Interviewer: The target is the ribbon-helix-helix protein CopG domain-containing protein from Cyanobacteriota.

Its sequence is: MPTINRTTATTDMEVTSIRLERELKERLKELADKQGYQALIRDILWDYVQRKAGDTYPALSIADIRASVAATAEREETCALTGDRISPHEPMLLALTVTGDMVPLSSKSLQPHNGKSPH

The starting minibinder is: SRRYRIILILAGKVHTFDTEVDSSVESKLKAAEKIIEIAKEAAKDEPGAEEFLREFGKLVRQVMLQNIDRVSTLTVVLGGQILIIEKLRN

Co-folded model of the target and the binder:
């Protein structure tokens, strides 16, 4: 389990105000149940910081993709499933992962023959 | 900065406008909010609009804030509605 430099001393906490949409606040309260939504928010923020401090994302699988949208690359990209290169202006997908990030996918990696020419 | 054509097909109507987006978070958010506001106005009398607009707004913000620089074109189909974002050439 990765550890980041956290302290539990009460003098290490500060109050910060942010504006949240009413619906978002209500849904956070529902998800927090008895924990309290402020504690839930802190946990979510620490999880995000820990993920960003890591140098690698976990290996992506098809099961981690919740949705995709069709796109055309503006610049060179790397397929998050296969590692295949995606050239500028090449059709690709942007996939929404279970973590809420979008990643590029090669449209060729989803086809049975992946663009190979017959001999 | 880059110029984009936004085409939103919603409730059987087509909305088209051009917008400029630079690398700043403010510019990207402004473009996202404009798309969302047009969708909100276009869907205001449709049943189920609140749920659609919530999911649509999340997707538009995600695309504009974190992904717009990597796409030349993008097509979203959500709930039978279509959003097209197309980078315009100089």
């Amino acid at each position: 389990m990765p550890t980041i430099n956290r302290t539990t001393a009460t003098t290490d906490m500060e109050v910060t105000s942010i504006r949240l949409e009413r619906e978002l606040k209500e849904r956070l309260k529902e998800l927090a149940d008895k924990q309290g939504y402020q504690a839930l928010i802190r946990d979510i923020l620490w999880d995000y910081v820990q993920r960003k401090a890591g140098d690698t994302y976990p290996a992506l699988s098809i099961a981690d993709i919740r949705a995709s949208v069709a796109a055309t690359a503006e610049r060179e990209e790397t397929c998050a499933l296969t590692g295949d290169r995606i050239s500028p202006h090449e059709p690709m997908l942007l996939a929404l992962t279970v973590t809420g990030d979008m990643v590029p996918l090669s449209s060729k990696s989803l086809q049975p023959h992946n663009g190979k020419s017959p001999h | 900065s880059r110029r984009y054509r936004i085409i939103l097909i919603l409730a059987g109507k087509v909305h088209t406008f051009d917008t400029e987006v630079d690398s700043s978070v403010e510019s990207k958010l402004k473009a996202a909010e404009k798309i969302i506001e047009i969708a909100k106005e276009a869907a205001k009398d449709e049943p189920g609009a609140e749920e659609f607009l919530r999911e649509f707004g999340k997707l538009v913000r995600q695309v504009m804030l974190q992904n717009i620089d990597r796409v030349s074109t993008l097509t979203v189909v959500l709930g039978g509605q279509i959003l097209i974002i197309e980078k315009l050439r100089n």

Designer: Every structure and binding outcome here is computed, not measured.

Interviewer: The first variant changes binder Gln62 to Lys and Arg70 to Asn, both in helix 2. What happens?

Designer: Gln62 hydrogen-bonds to the backbone of target Gly100 and touches Met102, while Arg70 forms a salt bridge with target Glu77. The pair is predicted to weaken binding. No reliable pose emerges, so losing those polar contacts is only a plausible cause. The starting design remains the current lead.

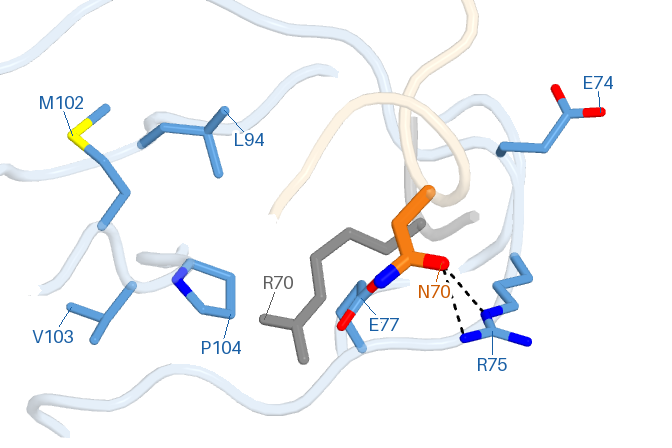
Arg70 to Asn near target Glu74, Arg75 and Glu77, with the old side chain gray, the new one orange and target residues blue. The close-ups each come from a single predicted structure, whose polar contacts are dashed; the text follows the consensus of the predictions, so the two can differ.

Interviewer: What about Arg54 to Tyr with Asn67 to Ala, on the same helix?

Designer: Arg54 has no stable contact, and Asn67 rests against target Leu94 and Met102. Predicted binding is essentially unchanged, so neither mutation is kept. Tyr54 finds no partner and Ala67 only grazes those residues, but a new hydrogen bond from binder Gln66 to the target's Met102 backbone may compensate.

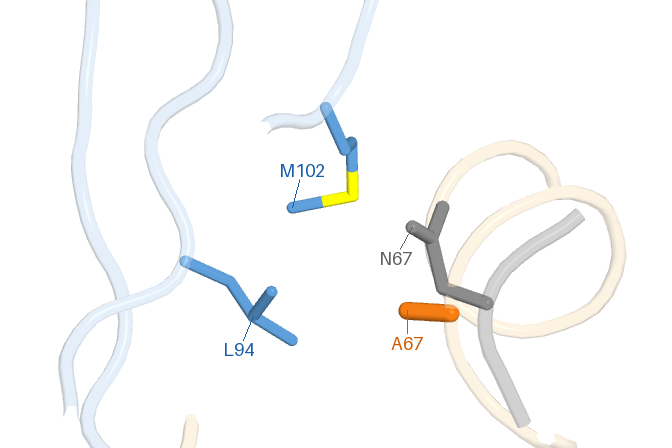
Asn67 to Ala beside target Leu94 and Met102.

Interviewer: And Arg54 to His with Arg70 to Pro?

Designer: Of these, only Arg70 engages the target, through its salt bridge and a backbone hydrogen bond with Glu74. This variant is predicted to weaken binding greatly. Its placement is uncertain, but proline removes the charge and could distort the helix.

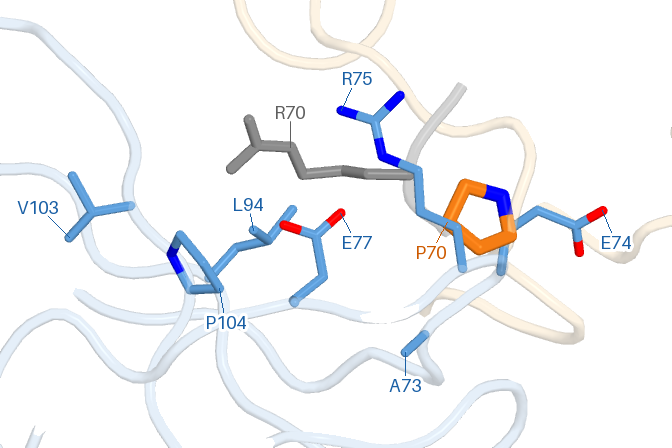
Arg70 to Pro, overlaid on the earlier pose, near target Glu74 and Glu77.

Interviewer: How do Lys58 to Glu and Val76 to Met fare?

Designer: Lys58, in helix 2, has no lasting partner, and Val76, in strand 3, touches target Val69. Together the mutations are predicted to strengthen binding, and both enter the current lead. Glu58 forms a salt bridge with target Arg66, Met76 keeps the Val69 contact, and binder Leu59 reaches target Leu96. The charge pairing probably helps, though its share cannot be separated from methionine's.

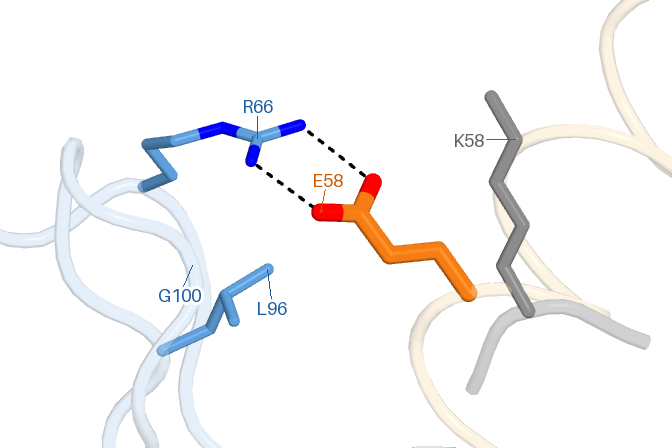
Lys58 to Glu with target Arg66, Leu96 and Gly100.

Interviewer: What follows from Gln62 to Val and Leu74 to Tyr?

Designer: Gln62 meets target Gly100 and Met102, and Leu74, in strand 3, lies against target Val69. Binding is predicted to weaken sharply. There is no dependable pose, though valine cannot make glutamine's hydrogen bond and tyrosine may be too bulky here.

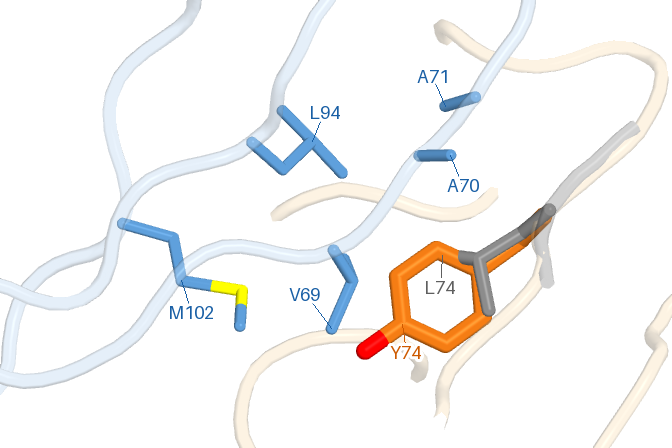
Leu74 to Tyr, overlaid on the earlier pose, near target Val69, Leu94 and Met102.

Interviewer: Take Asn67 to Leu with Lys87 to Tyr.

Designer: Asn67 touches target Met102, and Lys87, in strand 4, forms a salt bridge with target Glu74. Predicted binding holds about level, and the current lead stays. Leu67 contacts target Leu94, Met102 and Val103, while Tyr87 touches Glu74 without pairing charges. A gain and a loss may cancel.

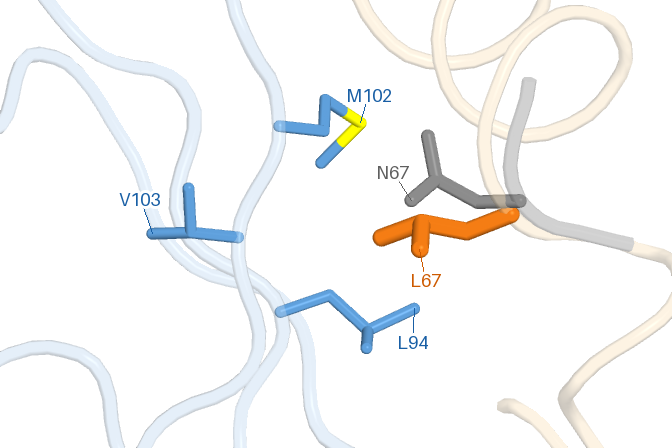
Asn67 to Leu among target Leu94, Met102 and Val103.

Interviewer: What do Leu59 to Met and Arg70 to Glu do?

Designer: Leu59 sits against target Leu96, and Arg70 pairs with target Glu77. These mutations are predicted to weaken binding severely. No trustworthy arrangement appears, but a negative charge near target Glu74 and Glu77 would likely be repelled. Met59 may contribute too.

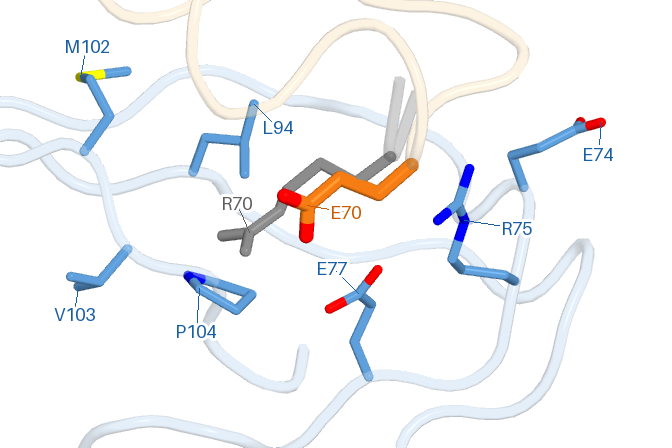
Arg70 to Glu near target Glu74, Arg75 and Glu77.

Interviewer: And Val63 to Tyr with Ser72 to His?

Designer: Val63, in helix 2, touches target Met102. Ser72, in strand 3, hydrogen-bonds with target Thr72, Ala73 and Glu74. The prediction is much weaker binding, with no settled pose. Larger side chains on both helix and strand may crowd the interface.

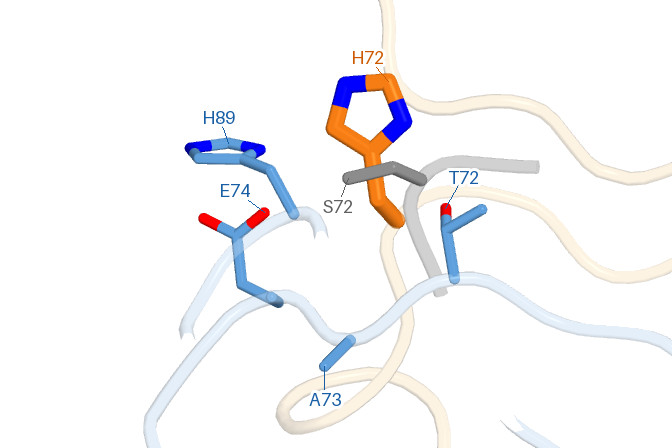
Ser72 to His beside target Thr72, Ala73, Glu74 and His89.

Interviewer: Suppose we change Thr73 to His and Met76 to Val.

Designer: Binder Thr73 bonds to target Thr72 through both backbone and side chain, and Met76 touches target Val69. This is predicted to weaken binding. His73 keeps only the backbone pairing, Val76 still meets Val69, and binder Ser72 and Leu59 lose contacts. Threonine's hydroxyl may help secure the paired strands, though the return to valine could also matter.

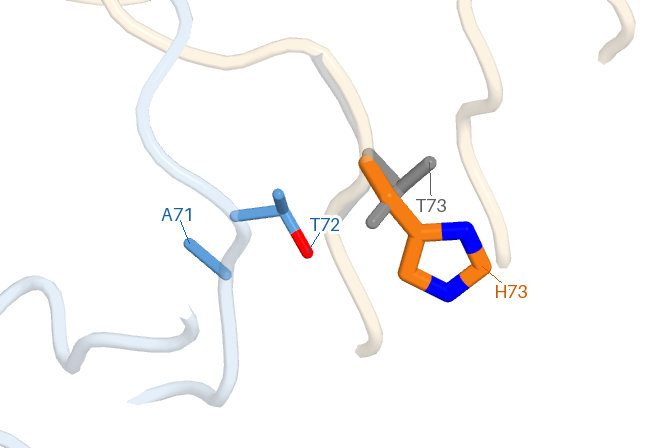
Thr73 to His with target Ala71 and Thr72.

Interviewer: How about Arg70 to Gln and Thr73 to Ile?

Designer: The old side chains supply the salt bridge to target Glu77 and a hydrogen bond to target Thr72. Replacing them is predicted to weaken binding. Both positions keep their backbone pairing, but Gln70 offers Glu77 a neutral hydrogen bond, and Ile73 has no hydroxyl. Backbone pairing alone seems a poor substitute for the full polar network.

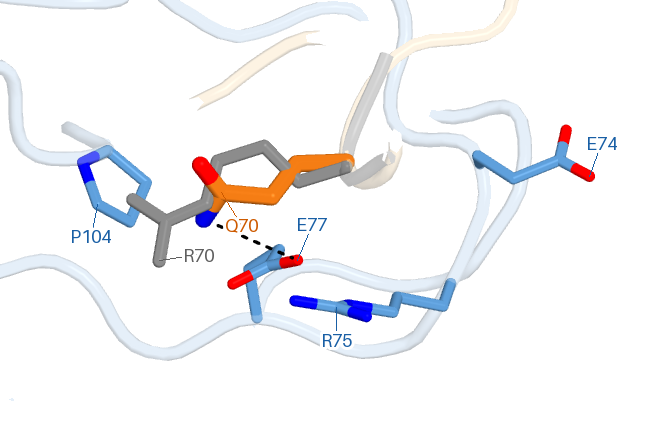
Arg70 to Gln near target Glu74 and Glu77, with the old binder overlaid on the new pose.

Interviewer: What comes of Val71 to Ala and Ser72 to Ala?

Designer: Val71, in the loop before strand 3, lightly brushes target residues including Ala71 and Leu94. Ser72 hydrogen-bonds to target Thr72, Ala73 and Glu74. Binding is predicted to weaken greatly. The pose is unresolved, but losing serine's hydroxyl and valine's bulk could loosen this junction.

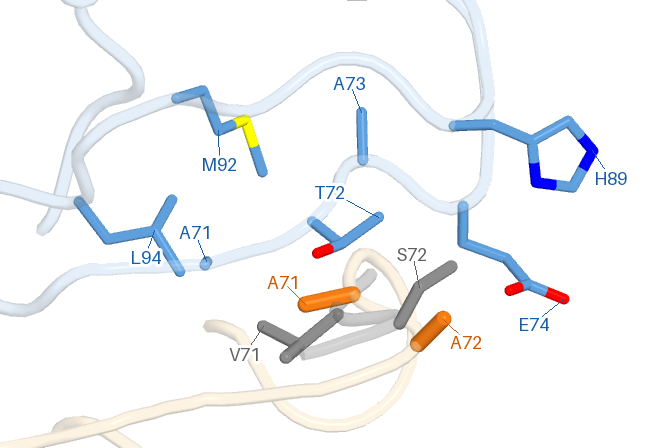
Ser72 to Ala and Val71 to Ala near target Ala71, Thr72, Glu74 and Leu94.

Interviewer: And Glu58 to Tyr with Leu59 to His?

Designer: Glu58 pairs with target Arg66, and Leu59 leans on target Leu96. The variant is predicted to weaken binding substantially. It has no reliable placement, perhaps because it gives up a salt bridge while putting a polar ring against a hydrophobic surface.

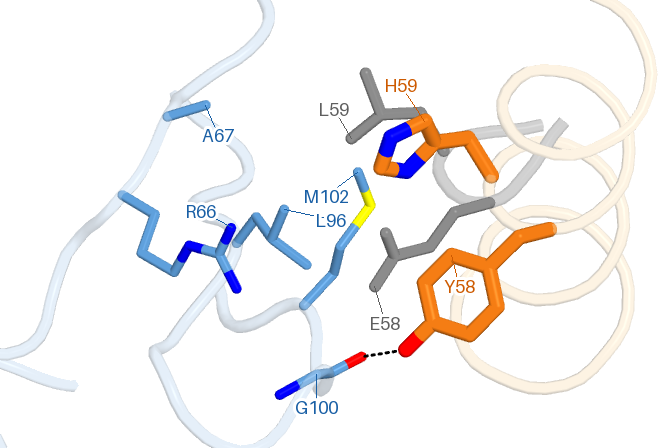
Leu59 to His and Glu58 to Tyr near target Arg66, Ala67 and Leu96.

Interviewer: What about Leu59 to Arg with Leu74 to Tyr?

Designer: These leucines cover target Leu96 and Val69, respectively. Predicted binding is far weaker, and the model cannot place the binder with confidence. Both sites may prefer compact nonpolar side chains, although neither mutation appears alone.

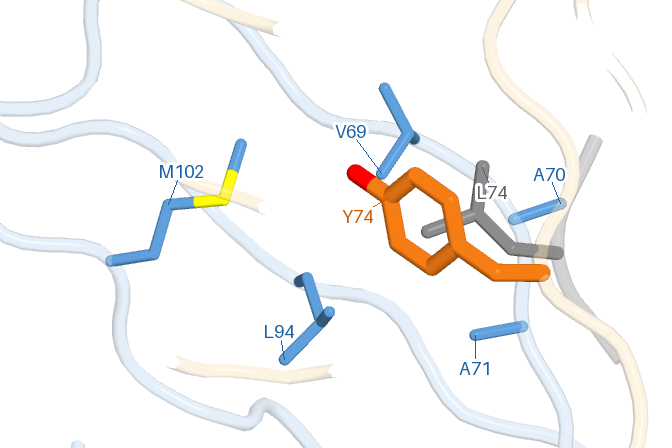
Leu74 to Tyr, superimposed on the earlier pose, beside target Val69, Ala71 and Leu94.

Interviewer: How do Asn67 to Met and Asp69 to Ala turn out?

Designer: Asn67 touches target Met102, while Asp69, also in helix 2, skims target Glu74 and Arg75. The pair is predicted to strengthen binding greatly, and both join the current lead. Met67 spans target Leu94 and Met102, and Ala69 only grazes Glu74. Binder Gln66 takes over the bond to target Gly100 from Gln62, which now touches target Leu96. Better hydrophobic contact, less repulsion from Glu74, or both could explain the gain.

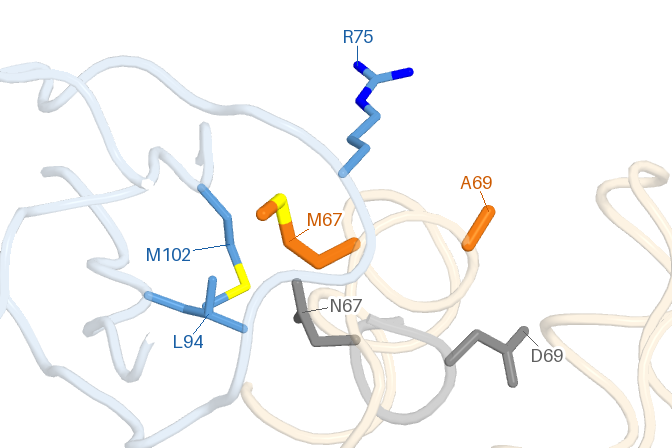
Asn67 to Met and Asp69 to Ala with target Arg75, Leu94 and Met102.

Interviewer: What happens with Gln66 to Val and Ser72 to His?

Designer: Gln66 hydrogen-bonds to the backbone at target Gly100 and Met102, and Ser72 to target Thr72, Ala73 and Glu74. The mutations are predicted to weaken binding. Val66 scarcely reaches Met102, and His72 loses the Ala73 bond while meeting target His89. The missing hydrogen bonds are a likely cause, although histidine can fit in this model.

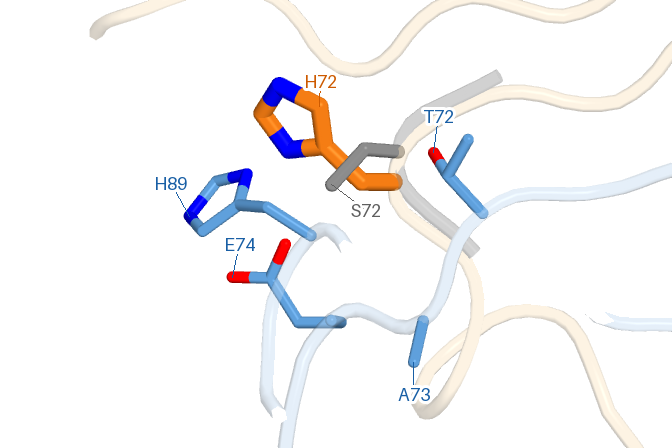
Ser72 to His near target Ala73, Glu74 and His89.

Interviewer: And Gln66 to Val with Lys87 to Arg?

Designer: Gln66 holds that same target backbone, and Lys87 pairs with target Glu74. Again, binding is predicted to weaken. Arg87 preserves the salt bridge and binder Arg89 also pairs with Glu74, whereas Val66 loses its hydrogen bonds. That points toward glutamine's loss, without isolating it.

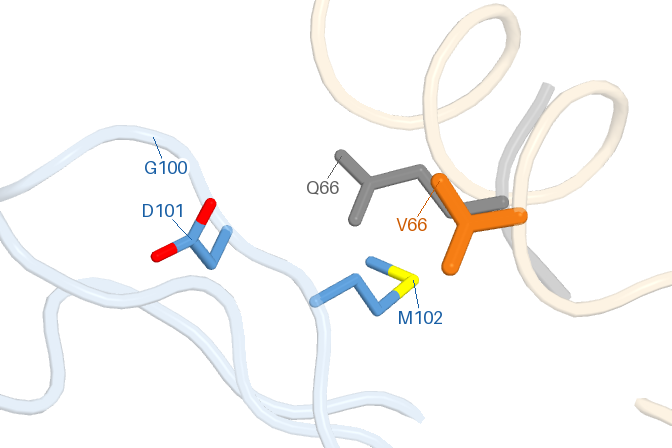
Gln66 to Val beside target Gly100, Asp101 and Met102.

Interviewer: What do Val63 to Ile and Met67 to Gly do?

Designer: Val63 touches target Met102, and Met67 covers target Leu94 and Met102. This combination is predicted to strengthen binding and becomes the current lead. Ile63 reaches target Val69 as well as Met102, while Gly67 has only faint contact with Leu94. Isoleucine's extra reach may outweigh the lost packing, and a large side chain at binder position 67 appears dispensable. The contacts do not show whether glycine itself helps.

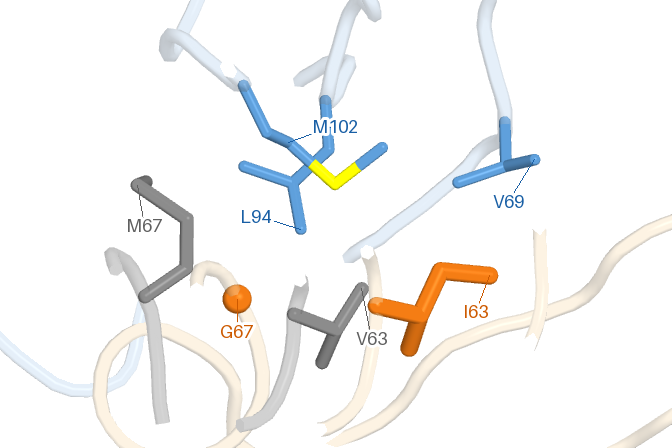
Val63 to Ile and Met67 to Gly with target Val69, Leu94 and Met102.

Interviewer: Which design is best overall?

Designer: That last variant, which is predicted to bind far more strongly than the start. It carries Lys58 to Glu, Val63 to Ile, Asn67 to Gly, Asp69 to Ala and Val76 to Met.

Its sequence is: SRRYRIILILAGKVHTFDTEVDSSVESKLKAAEKIIEIAKEAAKDEPGAEEFLREFGELVRQIMLQGIARVSTLTMVLGGQILIIEKLRN

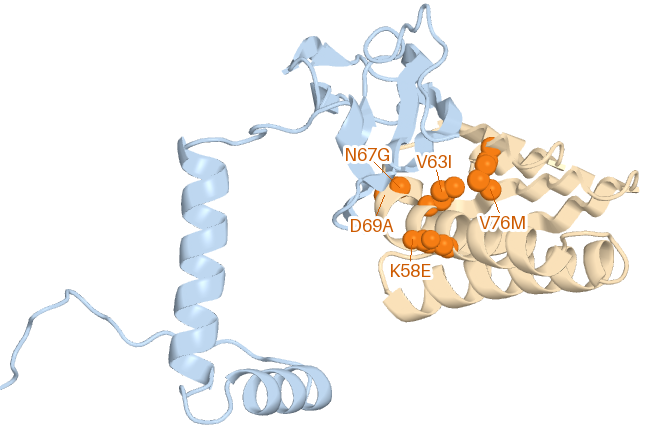
The final complex, with the target pale blue, the binder pale orange and side chains that differ from the start as orange spheres.

Interviewer: So what does this target want from a binder?

Designer: The predictions favor a strand that pairs with the backbone of target Ala70 and Thr72, with small hydroxyl side chains at binder Ser72 and Thr73 adding hydrogen bonds. They also favor nonpolar, nonaromatic side chains over the target's hydrophobic face. Binder Leu59 covers target Ala67 and Leu96, Ile63 covers target Val69 and Met102, Val71 meets target Ala71 and Leu94, and Leu74 and Met76 close around target Val69.

Around that core, the preferred designs match polar partners: binder Glu58 with target Arg66, Arg70 with target Glu77, and Gln66 with the target backbone at Gly100 and Met102. Binder Lys87 pairs with target Glu74 but seems more replaceable, and binder position 67 accepts varied sizes.

Because the mutations come in pairs, individual preferences remain inferences. Still, the predictions argue against removing the binder's positive charge at 70, stripping its hydrogen-bonding groups at 66, 72 or 73, or placing polar residues at 59 or tyrosine at 63 or 74. An acidic residue at binder position 69, near target Glu74, may also be best avoided.